The target was a 2Fe-2S iron-sulfur cluster binding domain-containing protein from Caloramator, or possibly one domain of it.

Target sequence: MKIHVRVNEKDREMEIQGSETVYDILKSLNITSVRKSCDTGVCGLCTVLLNGKPIPSCSYLAAKADGCSITTIEGIEEEAERFGKLMNEEGAVQCAYCSPSFVLAVVSMKDNLKSFDDESINRYLAGNLCRCSGYQVHLRAIKRYLGVIE

The site was largely helical and rich in charge, with Glu78, Glu79 and Arg82 on one helical stretch and Val107, Lys110 and Asp111 on another, bordered by strands and loops. The binder was a 123-residue nanobody that met this surface mainly through its CDR loops.

Starting sequence: QVQLQESGGGLVQAGGSLRLSCTASGRTFRLAAMGWFRQAPGKDREFVAAISLITGRIDNAGSVKGRFTISRDNAKNTVYLQMNSLKPEDTAVYYCAANRRRYSIEEEDYDYWGQGTQVTVSS

Predicted complex (target, then binder):
Amino acid sequence: MKIHVRVNEKDREMEIQGSETVYDILKSLNITSVRKSCDTGVCGLCTVLLNGKPIPSCSYLAAKADGCSITTIEGIEEEAERFGKLMNEEGAVQCAYCSPSFVLAVVSMKDNLKSFDDESINRYLAGNLCRCSGYQVHLRAIKRYLGVIE
Amino acid sequence: QVQLQESGGGLVQAGGSLRLSCTASGRTFRLAAMGWFRQAPGKDREFVAAISLITGRIDNAGSVKGRFTISRDNAKNTVYLQMNSLKPEDTAVYYCAANRRRYSIEEEDYDYWGQGTQVTVSS
């Protein structure tokens, strides 16, 4: 079957089989930043944005993405670099640190959060990433990225 | 300071199409979102469409869903509103707006506004 998707703002038309996932079609487009560590979607490494919202690409059917926009780390290079610099300045380069999935989740906060208080940020991370204790160091970098603090 | 310049408005017959453009200029910061709002004579300004300049996320008002498409050209700092299947009810002044901090569909969240461009749809 054919689907039409927009991947990193480029229109793509593709033939797919009914069981292919968003992860599979991104791999066929040579987008290698998307990783898969488990087959259950609990690792969080396969997260991409579908219409601006985080999804587990490894368990999301490609047929359901027809007519949608998909964003990977390659589509937000400037934002990823900006956030990465803030992470380095805060010394927050450990757990799940520079993974594309973590960066995408943080960047998507500008699209999906109405409030940038600590509780809202922490809840968003917990709901879209699979763990990682010690969010305090990451939190400062995130808040600087969002413009809440200097 | 950010300046927004709209273009592409005009007169069109019902069922026709127009493409609006809005170009942003300015150097002090990065915009998070751009959108289109419209105001018909005697009515309040209402949301039409918005796009995230961070992720490419879009939203459309229900009244224009399926007929209007917002898009962007990052190289030119420009957003577009492709308006198809136009109706007389779409007659309004269309305003481009920009939000500095985050994506939103709420008028009060937008920091910068263009002068507006008239769209008139005749029967």

Numbering is sequential along each chain and follows no antibody scheme. All structures and outcomes here are a model's predictions, plausible but never verified by measurement.

The first mutant, p.Arg102Glu, replaced a CDR3 arginine that rested against the target's Lys110 and Phe116. Our calculations indicated that the swap strongly disfavored complex formation, so the starting design remained the current lead. No reliable binding pose emerged. Despite the nearby target lysines, glutamate was perhaps too short and polar to cover this surface.

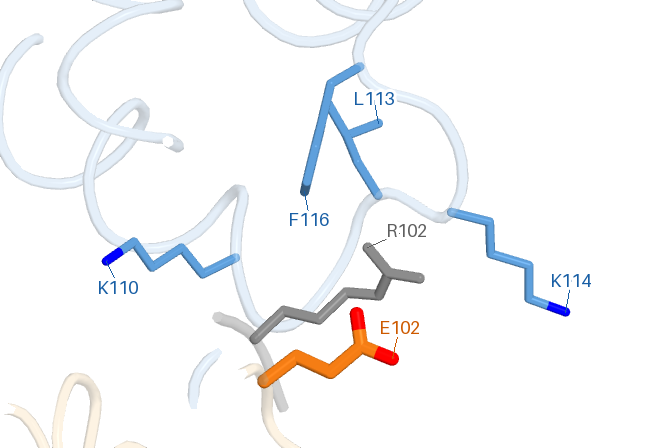
Close-up of p.Arg102Glu, with the old side chain gray, the new one orange, and target residues Lys110, Leu113, Lys114 and Phe116 blue. Only one of the repeated predictions is pictured each time, with dashes for its possible hydrogen bonds; the text follows the consensus of the predictions, so the two can differ.

In CDR2, p.Ser52Lys changed a serine that hydrogen-bonded to the target's Asp111. It was flagged by the model as probably much looser than the current lead and dropped. The binder could not be placed with confidence, suggesting that lysine lacked room here, however well its charge matched the aspartate.

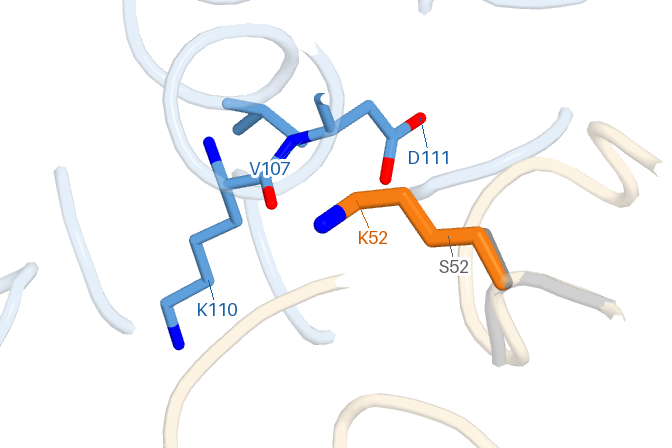
The p.Ser52Lys mutant laid onto the earlier pose, with target Val107, Lys110 and Asp111.

The swap p.Tyr103His altered a CDR3 tyrosine that lay against target Asp111 and shared a backbone-to-backbone hydrogen bond with target Lys110. Predicted binding deteriorated versus the current lead, and tyrosine stayed. The pose became uncertain, possibly because the smaller ring supported that backbone pairing less well.

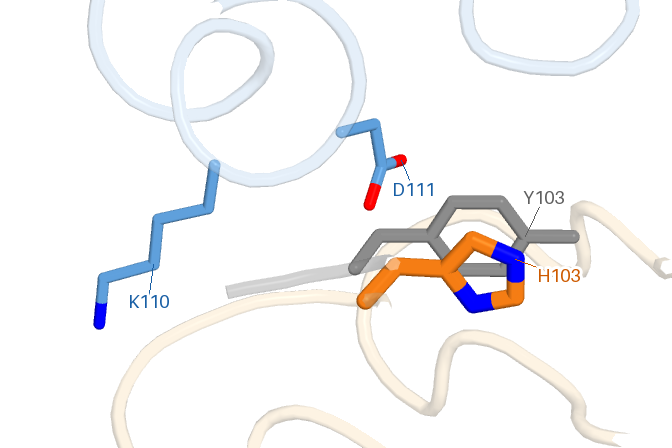
The p.Tyr103His swap beside target Lys110 and Asp111.

At the same position, p.Tyr103Glu put an acid in place of the ring covering target Asp111. This mutant was worth a look because it severely impaired modelled binding. It gave no dependable pose and was discarded. Loss of ring packing and repulsion from the aspartate may both have contributed.

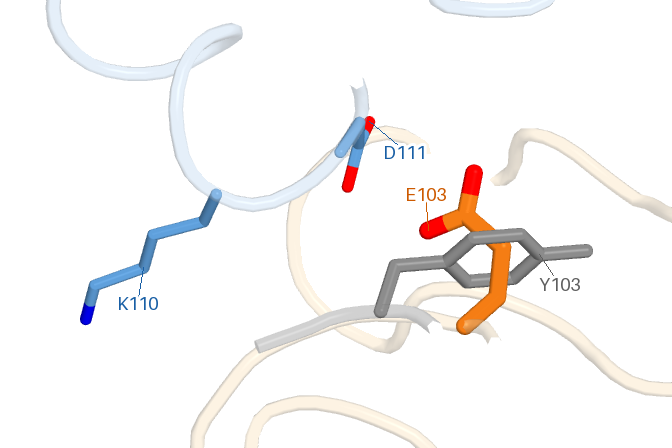
The p.Tyr103Glu mutant laid onto the earlier pose, with target Lys110 and Asp111.

In CDR1, p.Arg30Ser removed an arginine that formed salt bridges with target Glu78 and Glu79 but also sat against the like-charged target Arg82. With this swap, the binder may well have bound just as before, according to the model, and the lead was unchanged. Serine only grazed target Arg82. The lost attraction may have been offset by relief from repulsion.

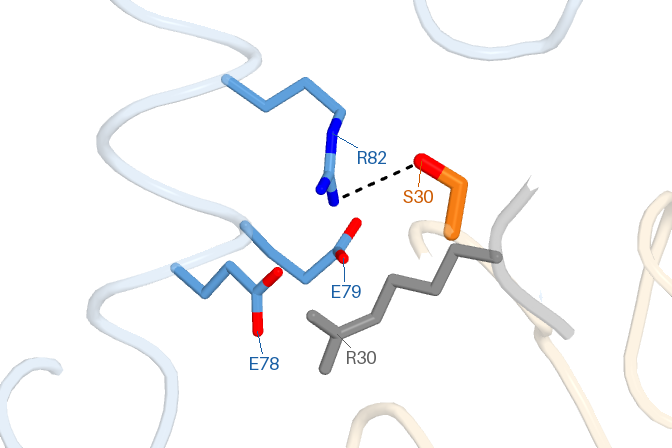
The p.Arg30Ser swap near target Glu78, Glu79 and Arg82.

The mutant p.Arg102Tyr placed an aromatic ring where the CDR3 arginine met target Lys110 and Phe116. Our calculations indicated that it strongly favored complex formation, and it became the current lead. Tyr102 packed against target Lys114, which also gained a salt bridge with binder Asp109. Meanwhile, binder Arg57 traded its hydrogen bond to target Asn112 for one to the backbone of target Asn51. Tyrosine's ring probably suited the lysine's hydrocarbon stem, and removing a positive charge may have helped the loop settle beside the target's lysines.

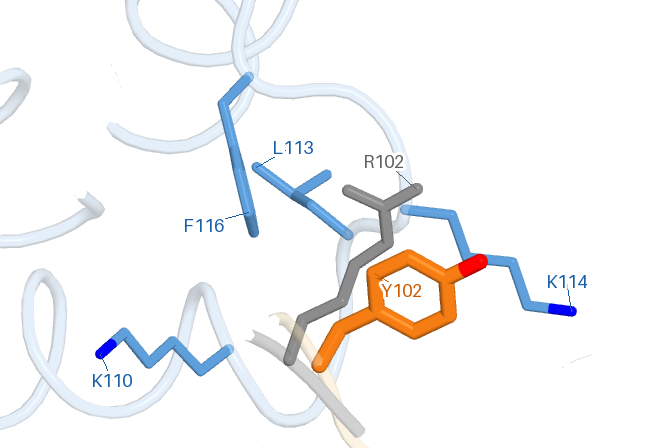
The p.Arg102Tyr swap among target Lys110, Leu113, Lys114 and Phe116.

On that background, p.Gly56Met added a side chain to a CDR2 position that only brushed target Glu9. The prediction flagged it as probably looser than the current lead, and it was not kept. Methionine leaned on target Glu9, and its backbone hydrogen-bonded to target Ser69. These added contacts did not explain the loss, though the loop may have needed glycine's flexibility.

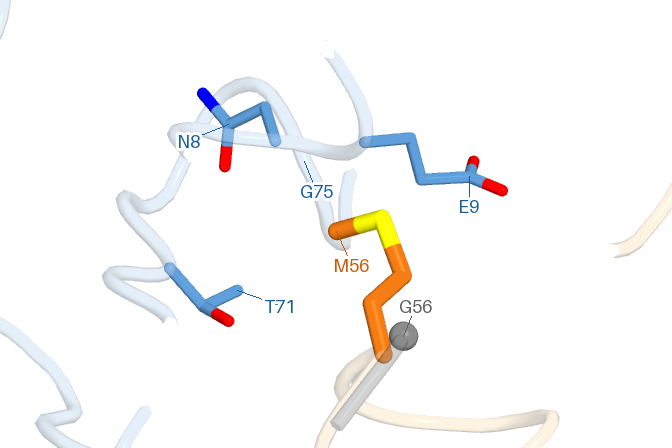
The p.Gly56Met swap with target Asn8, Glu9, Thr71 and Gly75.

Next, p.Tyr103Gln substituted a neutral amide for the CDR3 tyrosine that contacted target Lys110 and Asp111. Computed binding deteriorated sharply versus the current lead, which stood. No convincing pose was found. Since glutamine is uncharged, the result pointed to loss of the ring as a problem in itself.

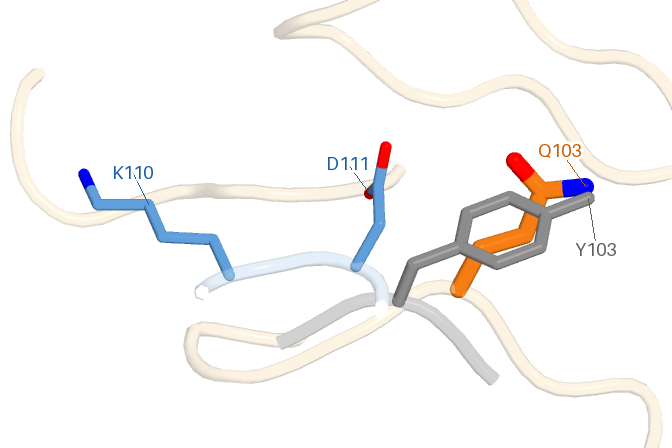
The p.Tyr103Gln swap next to target Lys110 and Asp111.

In CDR2, p.Thr55Ser trimmed a methyl group from a threonine that sat against target Leu49 and Asp111, hydrogen-bonding to that aspartate and, through its backbone, to target Thr71. The mutant merited a look because it did not noticeably move predicted binding, and the current lead retained threonine. Serine kept both hydrogen bonds but lost the packing, which suggested that the methyl contributed little.

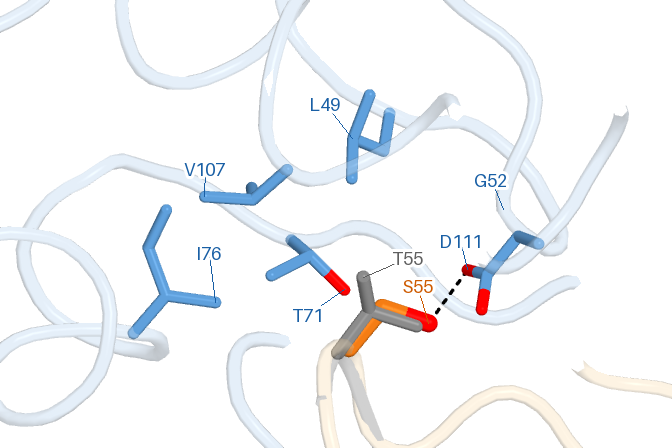
The p.Thr55Ser swap amid target Leu49, Thr71, Val107 and Asp111.

The swap p.Tyr103Leu exchanged the CDR3 ring resting on target Asp111 for a branched aliphatic group. With leucine there, the binder was expected to bind far less avidly than the current lead, and the mutant was set aside. It had no trustworthy placement on the target. Hydrophobicity alone seemed insufficient, and tyrosine's flat shape, reach or hydroxyl probably mattered.

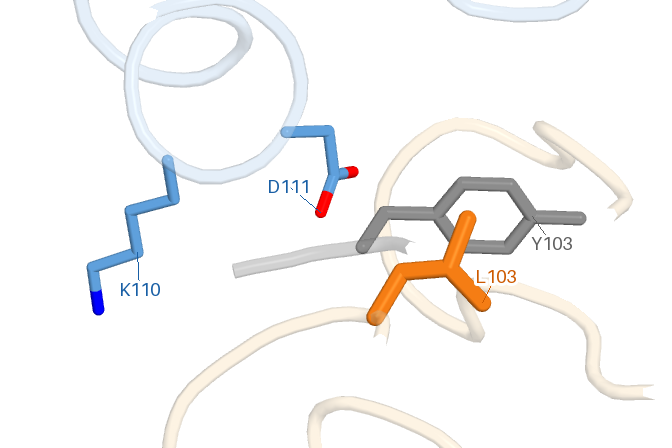
The p.Tyr103Leu swap alongside target Lys110 and Asp111.

Further along CDR3, p.Glu106Asp shortened an acidic side chain that made only glancing contact with target Lys114. Our calculations indicated that the swap was about neutral toward complex formation, so glutamate stayed. Aspartate formed a salt bridge with that lysine. The lysine already had a partner in binder Asp109, so a second acid may have had little to add.

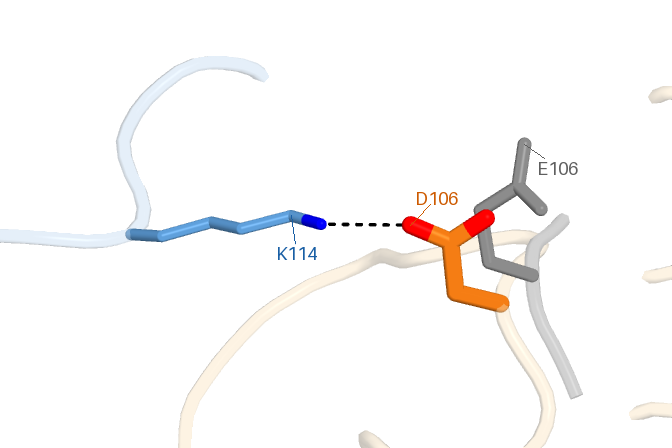
The p.Glu106Asp swap beside target Lys114.

The mutant p.Ile54Thr put a smaller, hydroxyl-bearing residue in place of a CDR2 isoleucine nestled against target Glu79, Val107 and Lys110. The model flagged it as probably tighter than the current lead, and it took over that role, carrying Tyr102 with it. Thr54 still touched target Glu79 and Lys110, gave up target Val107, and gained a hydrogen bond to target Asp111. Binder Arg57 lost its bond to the backbone of that aspartate. Threonine probably suited these charged surroundings because it kept isoleucine's branched shape while adding a hydroxyl to those of binder Ser52 and Thr55 around the acid.

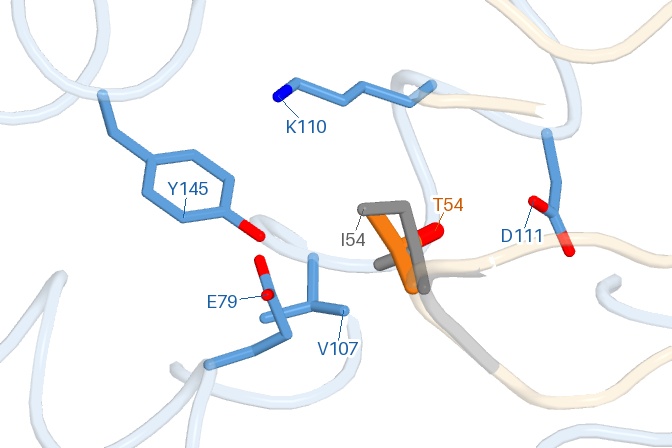
The p.Ile54Thr swap with target Glu79, Val107, Lys110, Asp111 and Tyr145.

From that lead, p.Thr54Arg introduced a long, positive side chain where threonine touched target Glu79 and Lys110 and hydrogen-bonded to target Asp111. Predicted binding deteriorated steeply, and threonine was retained. The model settled on no credible arrangement of the complex. Although target acids were close by, arginine may have been too large for the space and repelled by target Lys110.

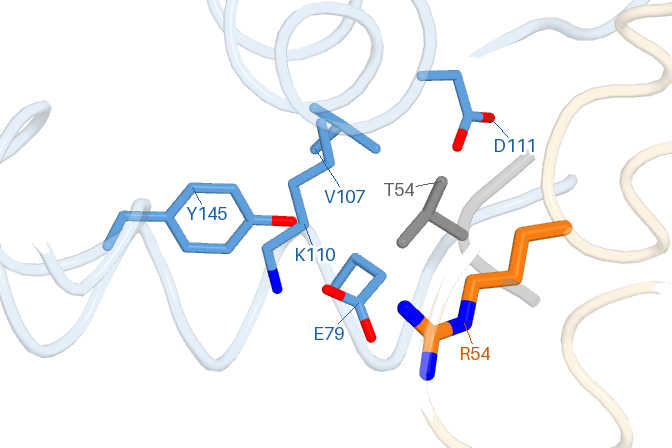
The p.Thr54Arg swap near target Glu79, Val107, Lys110, Asp111 and Tyr145.

Also in CDR2, p.Arg57Leu replaced an arginine that lay across target Asn51 and Gly52 and hydrogen-bonded to the asparagine's backbone. It was worth noting because it left modelled binding about where it was, and it was not carried forward. Leucine covered the same target residues and also reached target Asp111. The backbone of binder Gly56 gained a hydrogen bond to target Arg6, while binder Thr55 lost its backbone bond to target Thr71 and framework Arg72 lost its packing on target Glu9. These gains and losses may have roughly cancelled.

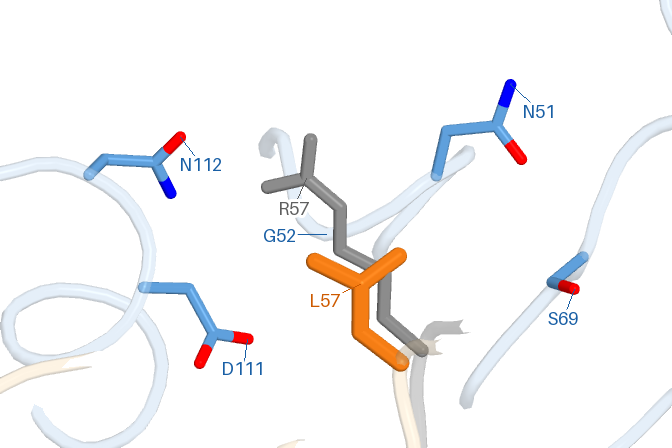
The p.Arg57Leu swap with target Asn51, Gly52, Ser69, Asp111 and Asn112.

The swap p.Arg57Asn put a short amide in place of the same arginine on target Asn51 and Gly52. With it, the binder may well have bound much as before, by the model's estimate, and the current lead kept arginine. Asparagine maintained the packing without the hydrogen bond, and the backbone of binder Gly56 again bonded to target Arg6. Together with the leucine result, this implied that the position did not depend on a positive charge.

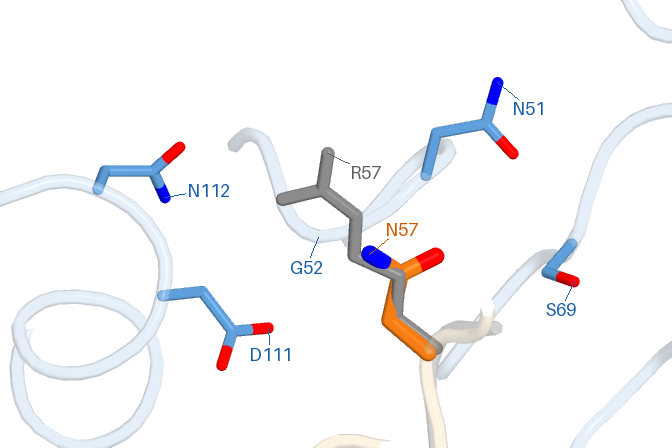
The p.Arg57Asn swap among target Asn51, Gly52, Ser69, Asp111 and Asn112.

In CDR1, p.Arg30Tyr changed an arginine that, in the current lead, formed a salt bridge with target Glu79 and lay against target Arg82. Our calculations indicated that it disfavored complex formation, and it was dropped. Tyrosine merely skimmed target Lys110 and Tyr145. Serine had given up the salt bridge without evident cost in an earlier background, so the trouble may have been a bulky ring that found nowhere to sit.

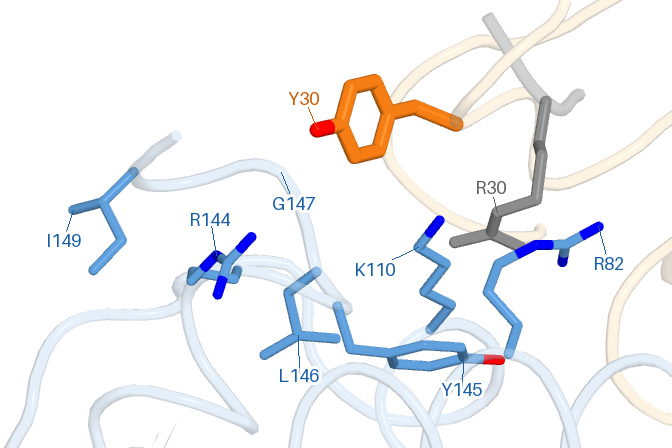
The p.Arg30Tyr swap near target Arg82, Lys110, Arg144 and Tyr145.

The mutant p.Tyr102Trp enlarged the CDR3 ring that rested on target Lys114. It was flagged in the modelling as probably looser than the current lead, so tyrosine remained. Tryptophan kept the lysine contact and added one with target Phe116. The contacts did not account for the decline, although the larger ring may have nudged the loop out of its preferred position.

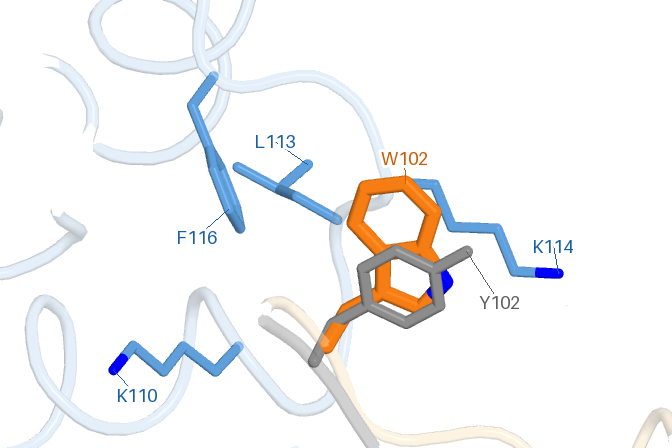
The p.Tyr102Trp swap beside target Lys110, Leu113, Lys114 and Phe116.

In CDR2, p.Ser52Arg replaced the serine hydrogen-bonded to target Asp111 with a long, basic residue. Computed binding deteriorated greatly versus the current lead, and the swap was rejected. No reliable pose was obtained. As with lysine, the likely cause was crowding at a position that fitted a small hydroxyl group.

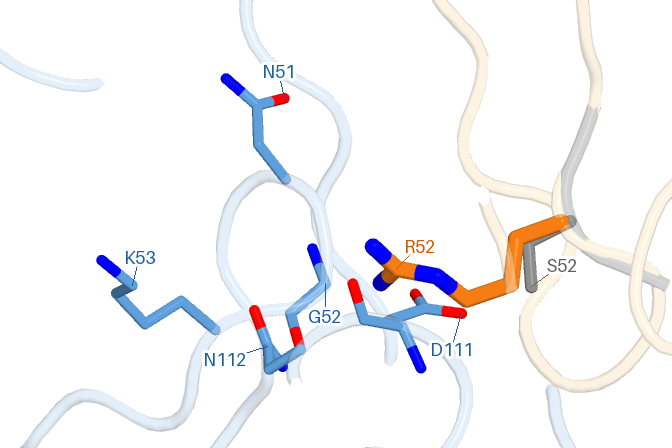
The p.Ser52Arg mutant laid onto the earlier pose, with target Asn51, Gly52, Lys53, Asp111 and Asn112.

The best design overall carried p.Ile54Thr and p.Arg102Tyr. It was predicted to bind far better than the starting nanobody, and its interface was modelled with confidence.

Final sequence: QVQLQESGGGLVQAGGSLRLSCTASGRTFRLAAMGWFRQAPGKDREFVAAISLTTGRIDNAGSVKGRFTISRDNAKNTVYLQMNSLKPEDTAVYYCAANRRYYSIEEEDYDYWGQGTQVTVSS

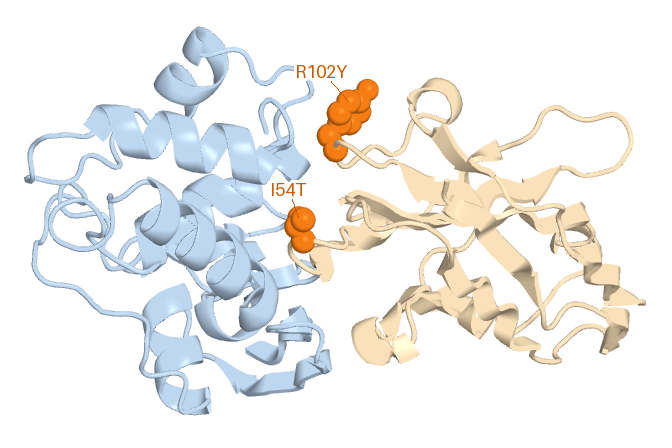
The whole final complex, with the target pale blue, the binder pale orange, and the side chains from p.Ile54Thr and p.Arg102Tyr as orange spheres.

The predictions favored a binder centered on target Asp111, with the small hydroxyl side chains of binder Ser52, Thr54 and Thr55 hydrogen-bonding to it. Serine served about as well at binder position 55. In CDR3 they favored Tyr103, which covered the same aspartate and paired its backbone with that of target Lys110, and Tyr102, which lay on target Lys114 beside the salt bridge from binder Asp109. Elsewhere the binder had more latitude: position 57 accepted leucine or asparagine, position 106 aspartate, and position 30, in the starting background, serine.

The predictions argued against long, basic side chains at binder positions 52 and 54, despite the nearby target acids, and against every replacement tried for Tyr103. They also disfavored glutamate or tryptophan at 102, methionine in place of Gly56, and tyrosine at 30. On this charged surface, the model preferred compact hydrogen-bond donors and well-fitted tyrosines to simply adding opposite charge or bulk.